The binder covers a patch of the OLD protein-like TOPRIM domain-containing protein from Actinomycetota that spans helices, strands and loops, where leucines and a tyrosine lie alongside charged side chains. The starting design is a minibinder of 89 residues. All structures and binding outcomes described here come from computation, and none has been measured.

Target sequence: MLVEGASDRAAVEALADTQGRSLAADGWAVLPMGGAMSVRRYVGLLGPDGLGLALRGLCDAAEVRFFDRAGMRPADVHVCRPDLEGELIRALGTAGVEAVLDDEGDLRLFRMFQQQPAQRPRTVEQQLHRFLGTTSGRKEHYGRALVLALPADRVPGPLLGLLARG

Starting design: MTEKELYERLKRTVPEATDEQLDKVVELIAEAARELGIEDISEYLDSFGGMLPIVEPLVSEIVRHPGGRGYSIIERLADKYKNRQKERQ

Predicted starting complex, target first:
């Protein structure tokens, strides 16, 4: 499975954990590429013209073209709109995301972040999206934590499709 | 690049990897060079080094899932690159 970064991998593996699955035991490796521009290299080395491995992708809406140009079938590419954080915030709602921030001890920091002049004209959803992206460590941590907080019937479709058996 | 330099580079980029995990990865890559009869393993490792951006995530996968496919994918990549070198001869 080809993903952009460690936060995507954390979310994907967290979802598998909630389903009682090991992706590794199913024969899947989750590989963070470090950017969607690298996808052609991964497909060339691992895909039909390389090792012949089955490939699946998870990407942001703006990144679909890189997967298409690399020759991945649309059915194997699962698209988060606009991105994974946007999907998770919408699925949990702003109150649900704030509850996760509170549980992790970050809600006070988020309230301080909201007071910044650049953040005041933004919606709470936009503020949450930016706050979660302020450090790579926070982005990765909440990739897992937000998925673990999802009700089973609220899992974003791209994540369900990526993990679909068959 | 030497085997030691490859080891140190992987340790820097995947610091959570154990010495045993890194030793096995380096050996899988270096064994491909020896099977080709390459006298200067450093030349093989320099040219293979263009694949390190893919090897590094695979080492991270090994750390997270030691029984997973990480080692076998690295081995197959090294073997495929070795076979391309033979075809150019």
């Amino acid at each position: 499975m080809l993903v952009e970064g460690a936060s995507d991998r954390a979310a994907v593996e967290a979802l598998a954990d909630t389903q009682g699955r090991s992706l590794a035991a199913d024969g899947w490796a989750v590989l963070p590429m470090g950017g969607a521009m690298s996808v052609r290299r991964y497909v060339g080395l691992l895909g039909p013209d390389g090792l012949g491995l089955a490939l699946r992708g998870l990407c942001d809406a703006a990144e679909v073209r890189f997967f298409d140009r690399a020759g991945m079938r649309p059915a194997d590419v699962h698209v988060c709109r606009p991105d994974l954080e946007g999907e998770l915030i919408r699925a949990l709602g702003t109150a649900g995301v704030e509850a996760v921030l509170d549980d992790e001890g970050d809600l006070r920091l988020f309230r301080m972040f909201q007071q910044q002049p650049a953040q005041r004209p933004r919606t709470v959803e936009q503020q949450l999206h930016r706050f979660l992206g302020t450090t790579s460590g926070r982005k990765e941590h909440y990739g897992r934590a937000l998925v673990l907080a999802l009700p089973a019937d609220r899992v974003p479709g791209p994540l369900l499709g990526l993990l679909a058996r068959g | 690049m030497t085997e030691k330099e490859l080891y140190e580079r992987l340790k820097r980029t995947v610091p959570e990897a154990t010495d045993e995990q890194l030793d096995k990865v380096v050996e899988l890559i270096a064994e491909a060079a020896r099977e080709l009869g390459i006298e200067d393993i450093s030349e093989y490792l320099d040219s293979f080094g263009g694949m390190l951006p893919i090897v590094e995530p695979l080492v991270s996968e090994i750390v997270r899932h030691p029984g997973g496919r990480g080692y076998s994918i690295i081995e197959r990549l090294a073997d495929k690159y070795k076979n391309r070198q033979k075809e150019r001869q």

Mutations are always in the binder, and each variant is made from, and compared with, the running best, initially the starting design.

## Variant 1

Predicted binding after H65L, R76K and L77I deteriorates sharply. Before mutation, loop residue His65 hydrogen-bonds to target Glu13, while in helix 5 Arg76 bonds to the backbone of target Leu51 and Leu77 rests against target Leu46 and Leu51. Leucine cannot replace the histidine's bond, and isoleucine changes the hydrophobic fit. The variant cannot be placed reliably on the target, so its contacts are unknown.

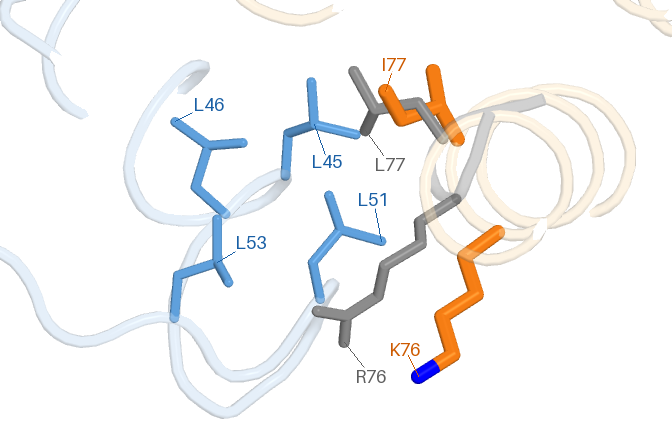
Close-up of L77I and R76K near target Leu45, Leu46, Leu51 and Leu53, with old side chains gray, new ones orange and target residues blue. Here and below, any dashes link polar atoms that lie close in one sampled model; the text goes by what most predictions agree on, which may be fewer bonds.

## Variant 2

Upon T13A, I54V and P57S, the complex is predicted to form more readily. In helix 4, Val54 keeps the isoleucine's contacts with target Arg41, Tyr42 and Leu45 and adds Leu46. Pro57 only grazes the target, whereas Ser57 settles against target Leu31 and hydrogen-bonds to Tyr42 and the Pro32 backbone. Binder Gly50 also gains a backbone bond to target Arg41. Position 13 has no lasting contact, so the helix 4 pair is the likelier cause. This variant becomes the running best.

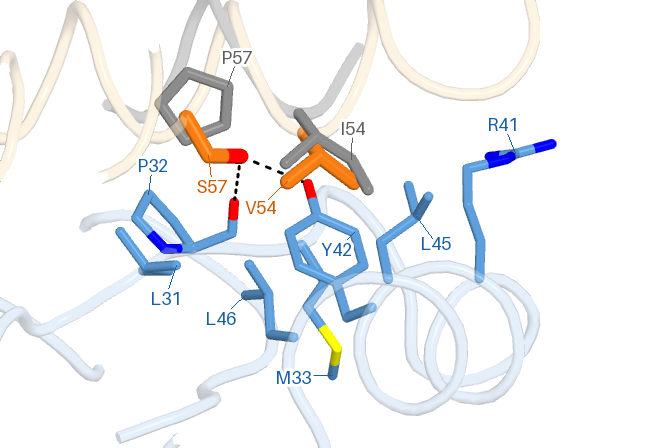
I54V and P57S with target Leu31, Pro32, Arg41, Tyr42, Leu45 and Leu46.

## Variant 3

Once G50D, S57T and R76I are introduced, the design becomes a much weaker binder in the model. Asp50 preserves the loop's backbone bond to target Arg41. Thr57 still bonds to target Tyr42 but not to the Pro32 backbone, and Ile76 touches target Leu51 without the arginine's hydrogen bond. Binder Pro53 also loses its backbone bond to target Tyr42, perhaps because the extra methyl group of threonine disturbs a close fit.

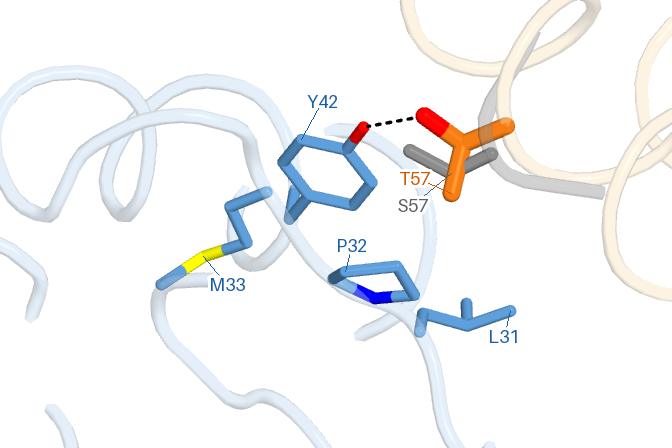
S57T with target Leu31, Pro32, Met33 and Tyr42.

## Variant 4

Carrying S60I, E61S and K80I, the binder is expected to engage the target far less readily. Ile60 cannot reproduce the serine's hydrogen bond to target Arg9. Ser61 removes a like-charge pairing with target Glu13 but only brushes Ala29, which the glutamate lies against. Ile80 keeps target Leu51 and loses target Gly50. The binder shifts position, giving up its backbone bonds to target Arg41 and Tyr42.

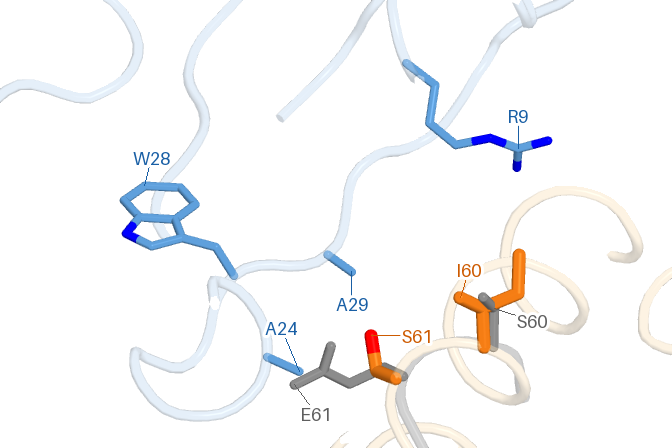
E61S and S60I with target Arg9, Ala24, Trp28 and Ala29, the old binder laid onto the new pose.

## Variant 5

The computed outcome for L58A, E61T and L77I is a large loss, with no dependable binding geometry. In the running best, Leu58 covers target Leu31, Glu61 lies against target Ala29, and Leu77 meets target Leu45, Leu46 and Leu51. Alanine offers less hydrophobic surface, and the β-branched threonine and isoleucine suit helices less well than the residues they replace, so several effects may combine.

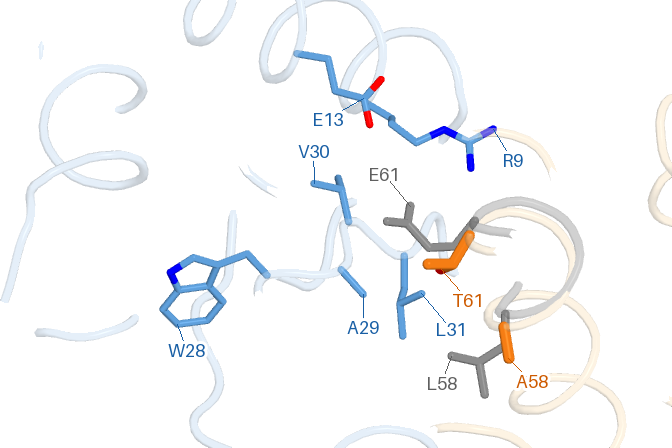
E61T and L58A near target Glu13, Ala29 and Leu31, the variant laid onto the earlier design's pose.

## Variant 6

Modelled binding after L58A, I73W and L77D falls steeply, and the binder's position becomes uncertain. Besides shortening residue 58, these mutations put a bulky ring where Ile73 meets target Leu53 and a carboxylate among the target leucines around Leu77. Crowding and the cost of burying a charge are both plausible explanations.

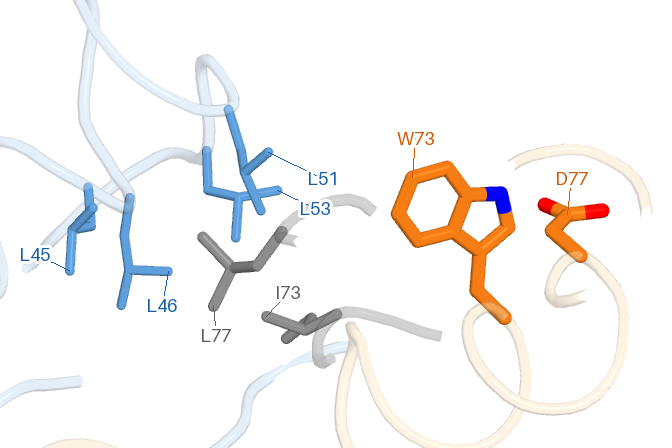
I73W and L77D near target Leu45, Leu46, Leu51 and Leu53, the variant laid onto the earlier design's pose.

## Variant 7

Upon R69V and I74L, the complex is predicted to form less readily. Val69, in helix 5, still touches target Gly27 but lacks the arginine's hydrogen bond to that backbone. Position 74 has no persistent target contact as either residue. Elsewhere, binder Gly49 gains a backbone bond to target Arg41 and Glu61 reaches target Leu31, so the contacts do not clearly explain the decline.

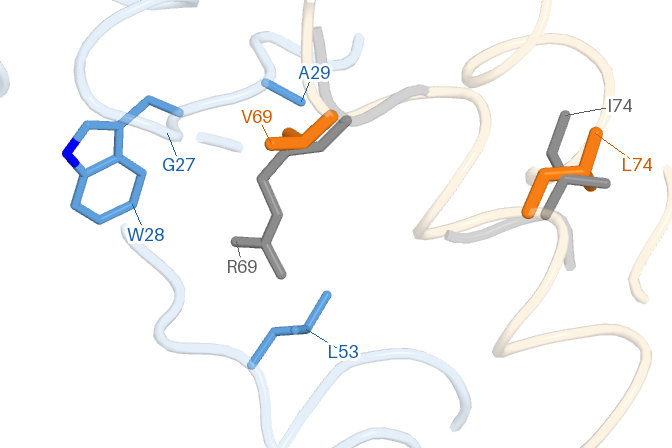
R69V and I74L with target Gly27, Trp28, Ala29 and Leu53.

## Variant 8

With R64E, H65L and L77A, the design is computed to be a far weaker binder, and no trustworthy arrangement emerges. In the running best, target Glu13 forms a salt bridge with Arg64 and a hydrogen bond with His65. The mutations remove both partners and bring in a negative charge that probably repels Glu13. Ala77 is also likely too short to cover the target leucines.

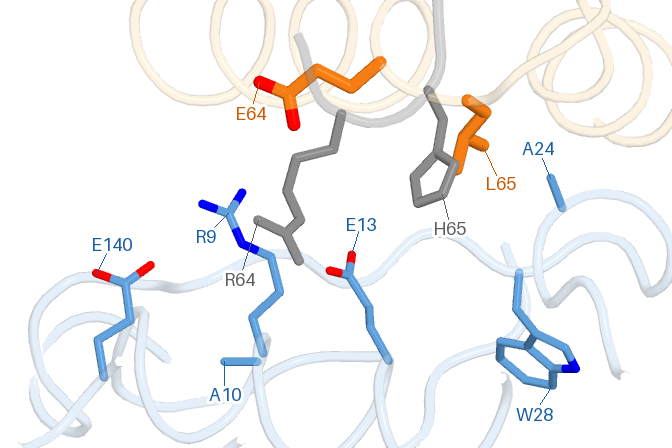
R64E and H65L with target Arg9, Glu13 and Ala24.

## Variant 9

Bearing R64H, R69S and K80P, the binder is expected to bind less readily. His64 hydrogen-bonds to target Arg9 but gives up the salt bridge to Glu13. Ser69 loses the bond to target Gly27 and merely skims Ala29. Pro80 abandons the lysine's contacts with target Gly50 and Leu51 and, lacking an amide hydrogen, may distort helix 5.

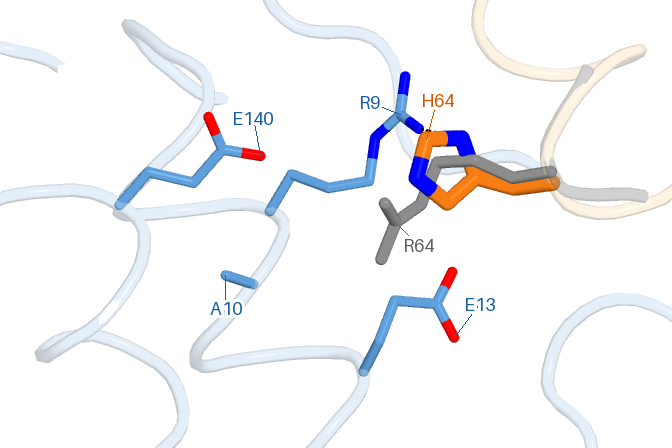
R64H with target Arg9, Ala10, Glu13 and Glu140.

## Variant 10

The predicted outcome for R69V and A78V is a gain. Val69 again forfeits the hydrogen bond to target Gly27, but now lies against both Gly27 and Ala29, small residues that suit a compact nonpolar partner. Val78 makes no lasting target contact and may act within the binder. Because R69V also occurs in variant 7, its effect appears to depend on the accompanying mutation. Both mutations enter the running best.

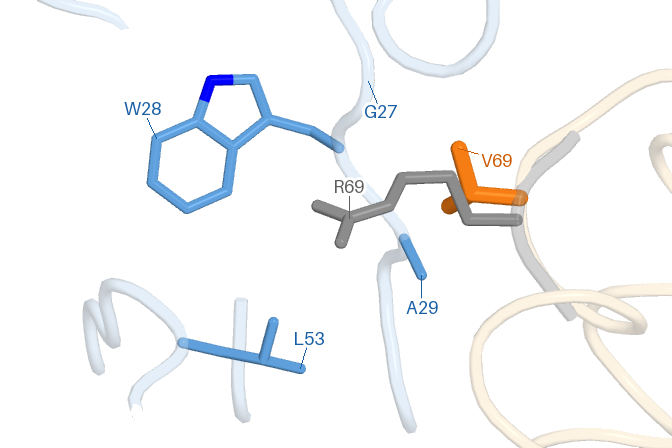
R69V with target Gly27, Trp28, Ala29 and Leu53.

## Variant 11

Computed binding after V54L and L77F deteriorates markedly. Leu54 retains target Tyr42, Leu45 and Leu46 but loses Arg41, while Phe77 adds target Leu46 to the leucine's contacts. Binder Gly50 and Pro53 lose their hold on target Arg41, and Met51 leaves target Leu45. The larger side chains may prop the start of helix 4 away from the target.

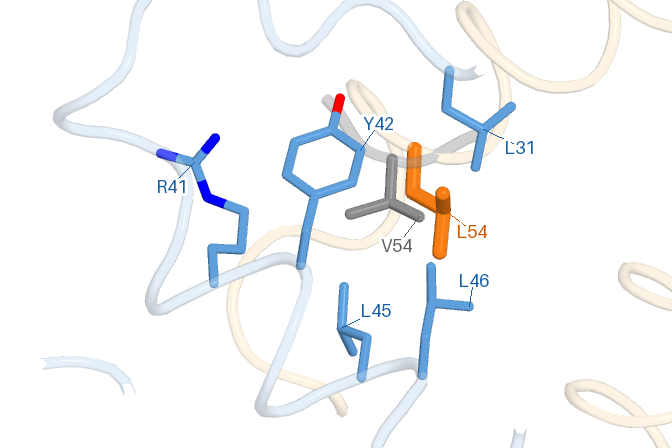
V54L with target Leu31, Arg41, Tyr42, Leu45 and Leu46.

## Variant 12

Upon E27R, I74L and D79E, the complex forms more readily in the prediction. Binder position 27, in helix 2, and positions 74 and 79, in helix 5, have no stable target contact before or after. Glu61 gains contact with target Leu31, and Leu77 loses target Leu51. These small changes do not account for the result, which might reflect the binder's own fold or charge. All three mutations are carried forward.

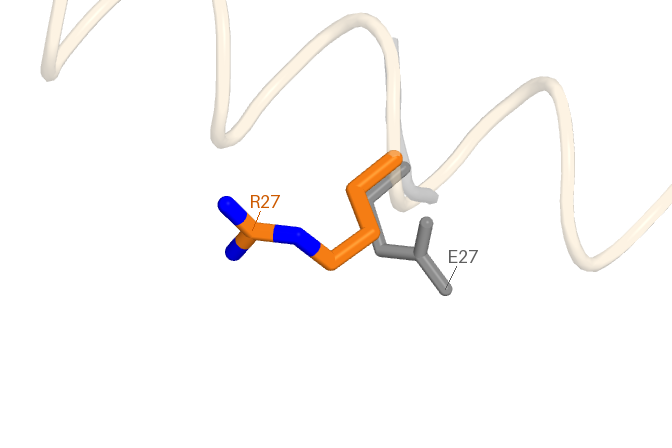
E27R, with no target residue close enough to be drawn.

## Variant 13

Once F48V, S57D and L58F are introduced, the design becomes a weaker binder by prediction. Loop position 48 only grazes target Leu45 in either form. Asp57 keeps the hydrogen bond to target Tyr42 but, with no side-chain donor, loses the one to the Pro32 backbone. Phe58 extends from target Leu31 to Leu46, yet binder Met51 and Pro53 lose their contacts with target Leu45, Arg41 and Tyr42, again suggesting that helix 4 accommodates bulk poorly.

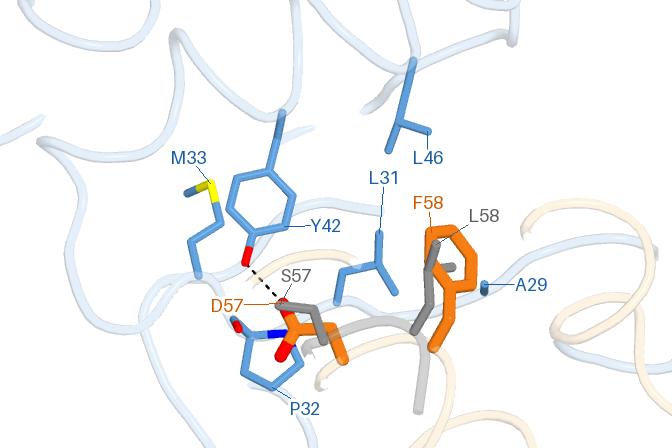
S57D and L58F with target Leu31, Pro32, Tyr42 and Leu46.

## Variant 14

With P53A, L58E and K80R, the binder is predicted to associate far less readily. Ala53 keeps the backbone bond to target Tyr42 but lacks the proline's contact with Arg41, and binder Gly49 and Gly50 lose their bonds to that arginine. Glu58 places a charge against target Leu31, which is probably unfavorable. Arg80 adds hydrogen bonds to the backbone of target Asp49 and Gly50, apparently without offsetting these costs.

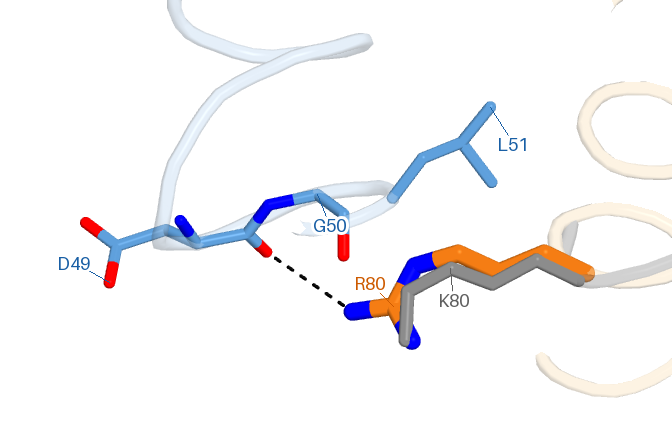
K80R with target Asp49, Gly50 and Leu51.

## Variant 15

The modelled outcome for R64I, R76K and L77M is essentially no change. Ile64 stays against target Arg9, losing the salt bridge to Glu13 but also the like-charge pairing with Arg9, effects that may cancel. Lys76 touches target Leu51 without bonding to its backbone, and the flexible Met77 preserves contact with target Leu45. Neither lost interaction seems essential here. The running best is unchanged.

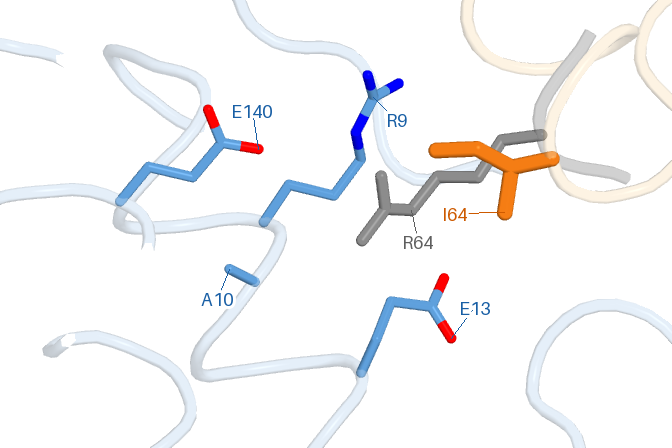
R64I with target Arg9, Ala10, Glu13 and Glu140.

## Variant 16

Predicted binding after M51R, V69M and I73V worsens greatly. Arg51 trades the methionine's hydrophobic contact with target Leu45 for a position beside the like-charged target Arg41. Binder Gly50 and Pro53 lose their backbone bonds to target Arg41 and Tyr42, consistent with repulsion. Met69 exchanges target Gly27 for Trp28, Ala29 and Leu53, and Val73 still touches target Leu53.

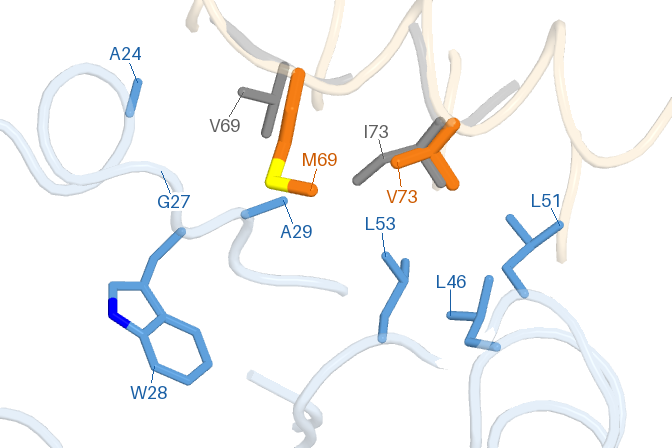
V69M and I73V with target Gly27, Trp28, Ala29 and Leu53.

## Variant 17

Upon F48I and R64Y, the complex is expected to form less readily. Ile48, like the phenylalanine, scarcely reaches target Leu45. Tyr64 lies against target Arg9 and Glu13 without a salt bridge, although binder Glu61 gains one with Arg9. Binder Tyr81 and Arg84 lose hydrogen bonds to the backbone of target Leu45 and Asp49, respectively. Since variant 15 tolerates losing the bridge to Glu13, these distant changes or the replacement of Phe48 may matter more.

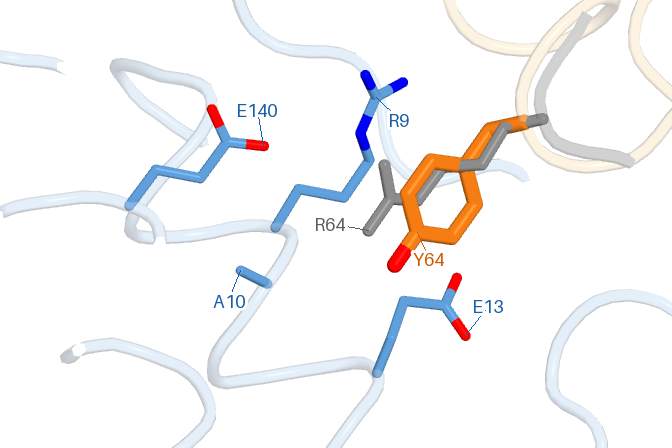
R64Y with target Arg9, Ala10, Glu13 and Glu140.

## Variant 18

Once V54R, S60H and E61N are introduced, the design is a far weaker binder in the model, with no reliable placement. Arginine brings bulk and positive charge to the site where Val54 meets target Arg41, Tyr42, Leu45 and Leu46. The other mutations replace the serine that bonds to target Arg9 and shorten the side chain lying across target Ala29 and Leu31. Any of these could contribute.

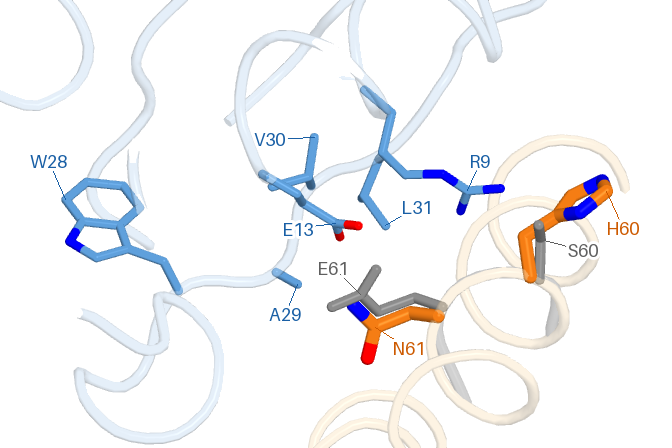
E61N and S60H near target Arg9, Glu13, Ala29 and Leu31, the variant laid onto the earlier design's pose.

## Final design and target preferences

The best design overall is variant 12, which carries T13A, E27R, I54V, P57S, R69V, I74L, A78V and D79E. It is predicted to bind far better than the starting design, and its interface is modelled with confidence.

Final design: MTEKELYERLKRAVPEATDEQLDKVVRLIAEAARELGIEDISEYLDSFGGMLPVVESLVSEIVRHPGGVGYSILERLVEKYKNRQKERQ

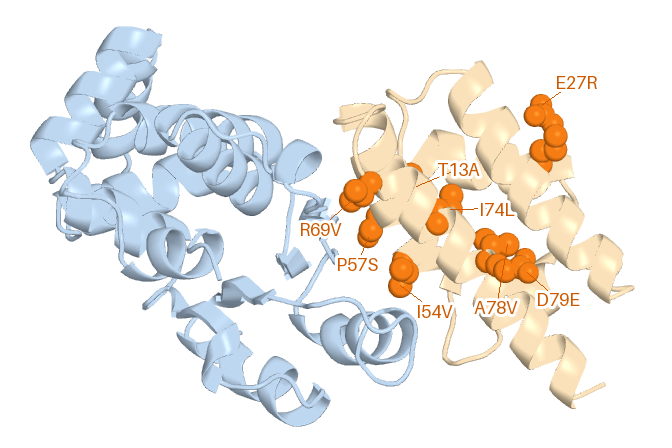
The whole final complex, with the target pale blue, the binder pale orange and side chains that differ from the start as orange spheres.

Because mutations are always combined, preferences at single positions are inferences. The predictions favor a closely seated helix 4, with backbone bonds from binder Gly49 and Gly50 to target Arg41 and from Pro53 to target Tyr42. They favor a compact valine at 54, a serine at 57 that bonds to target Tyr42 and Pro32, and hydrophobic Met51 and Leu58 against target Leu45 and Leu31. Near target Arg9 and Glu13, they favor keeping Ser60, Glu61 and His65, while position 64 can accept isoleucine in place of arginine.

Along helix 5, the favored residues are nonpolar Val69 and Ile73 against target Gly27 and Leu53, and leucine or methionine at 77 against target Leu45. Arg76, Lys80, Tyr81 and Arg84 complete the interface along the target stretch from Leu45 to Leu51. The predictions disfavor added bulk at 54, 57 and 58, positive charge beside target Arg41, carboxylates against the target's leucines, and shortened or β-branched residues at 77.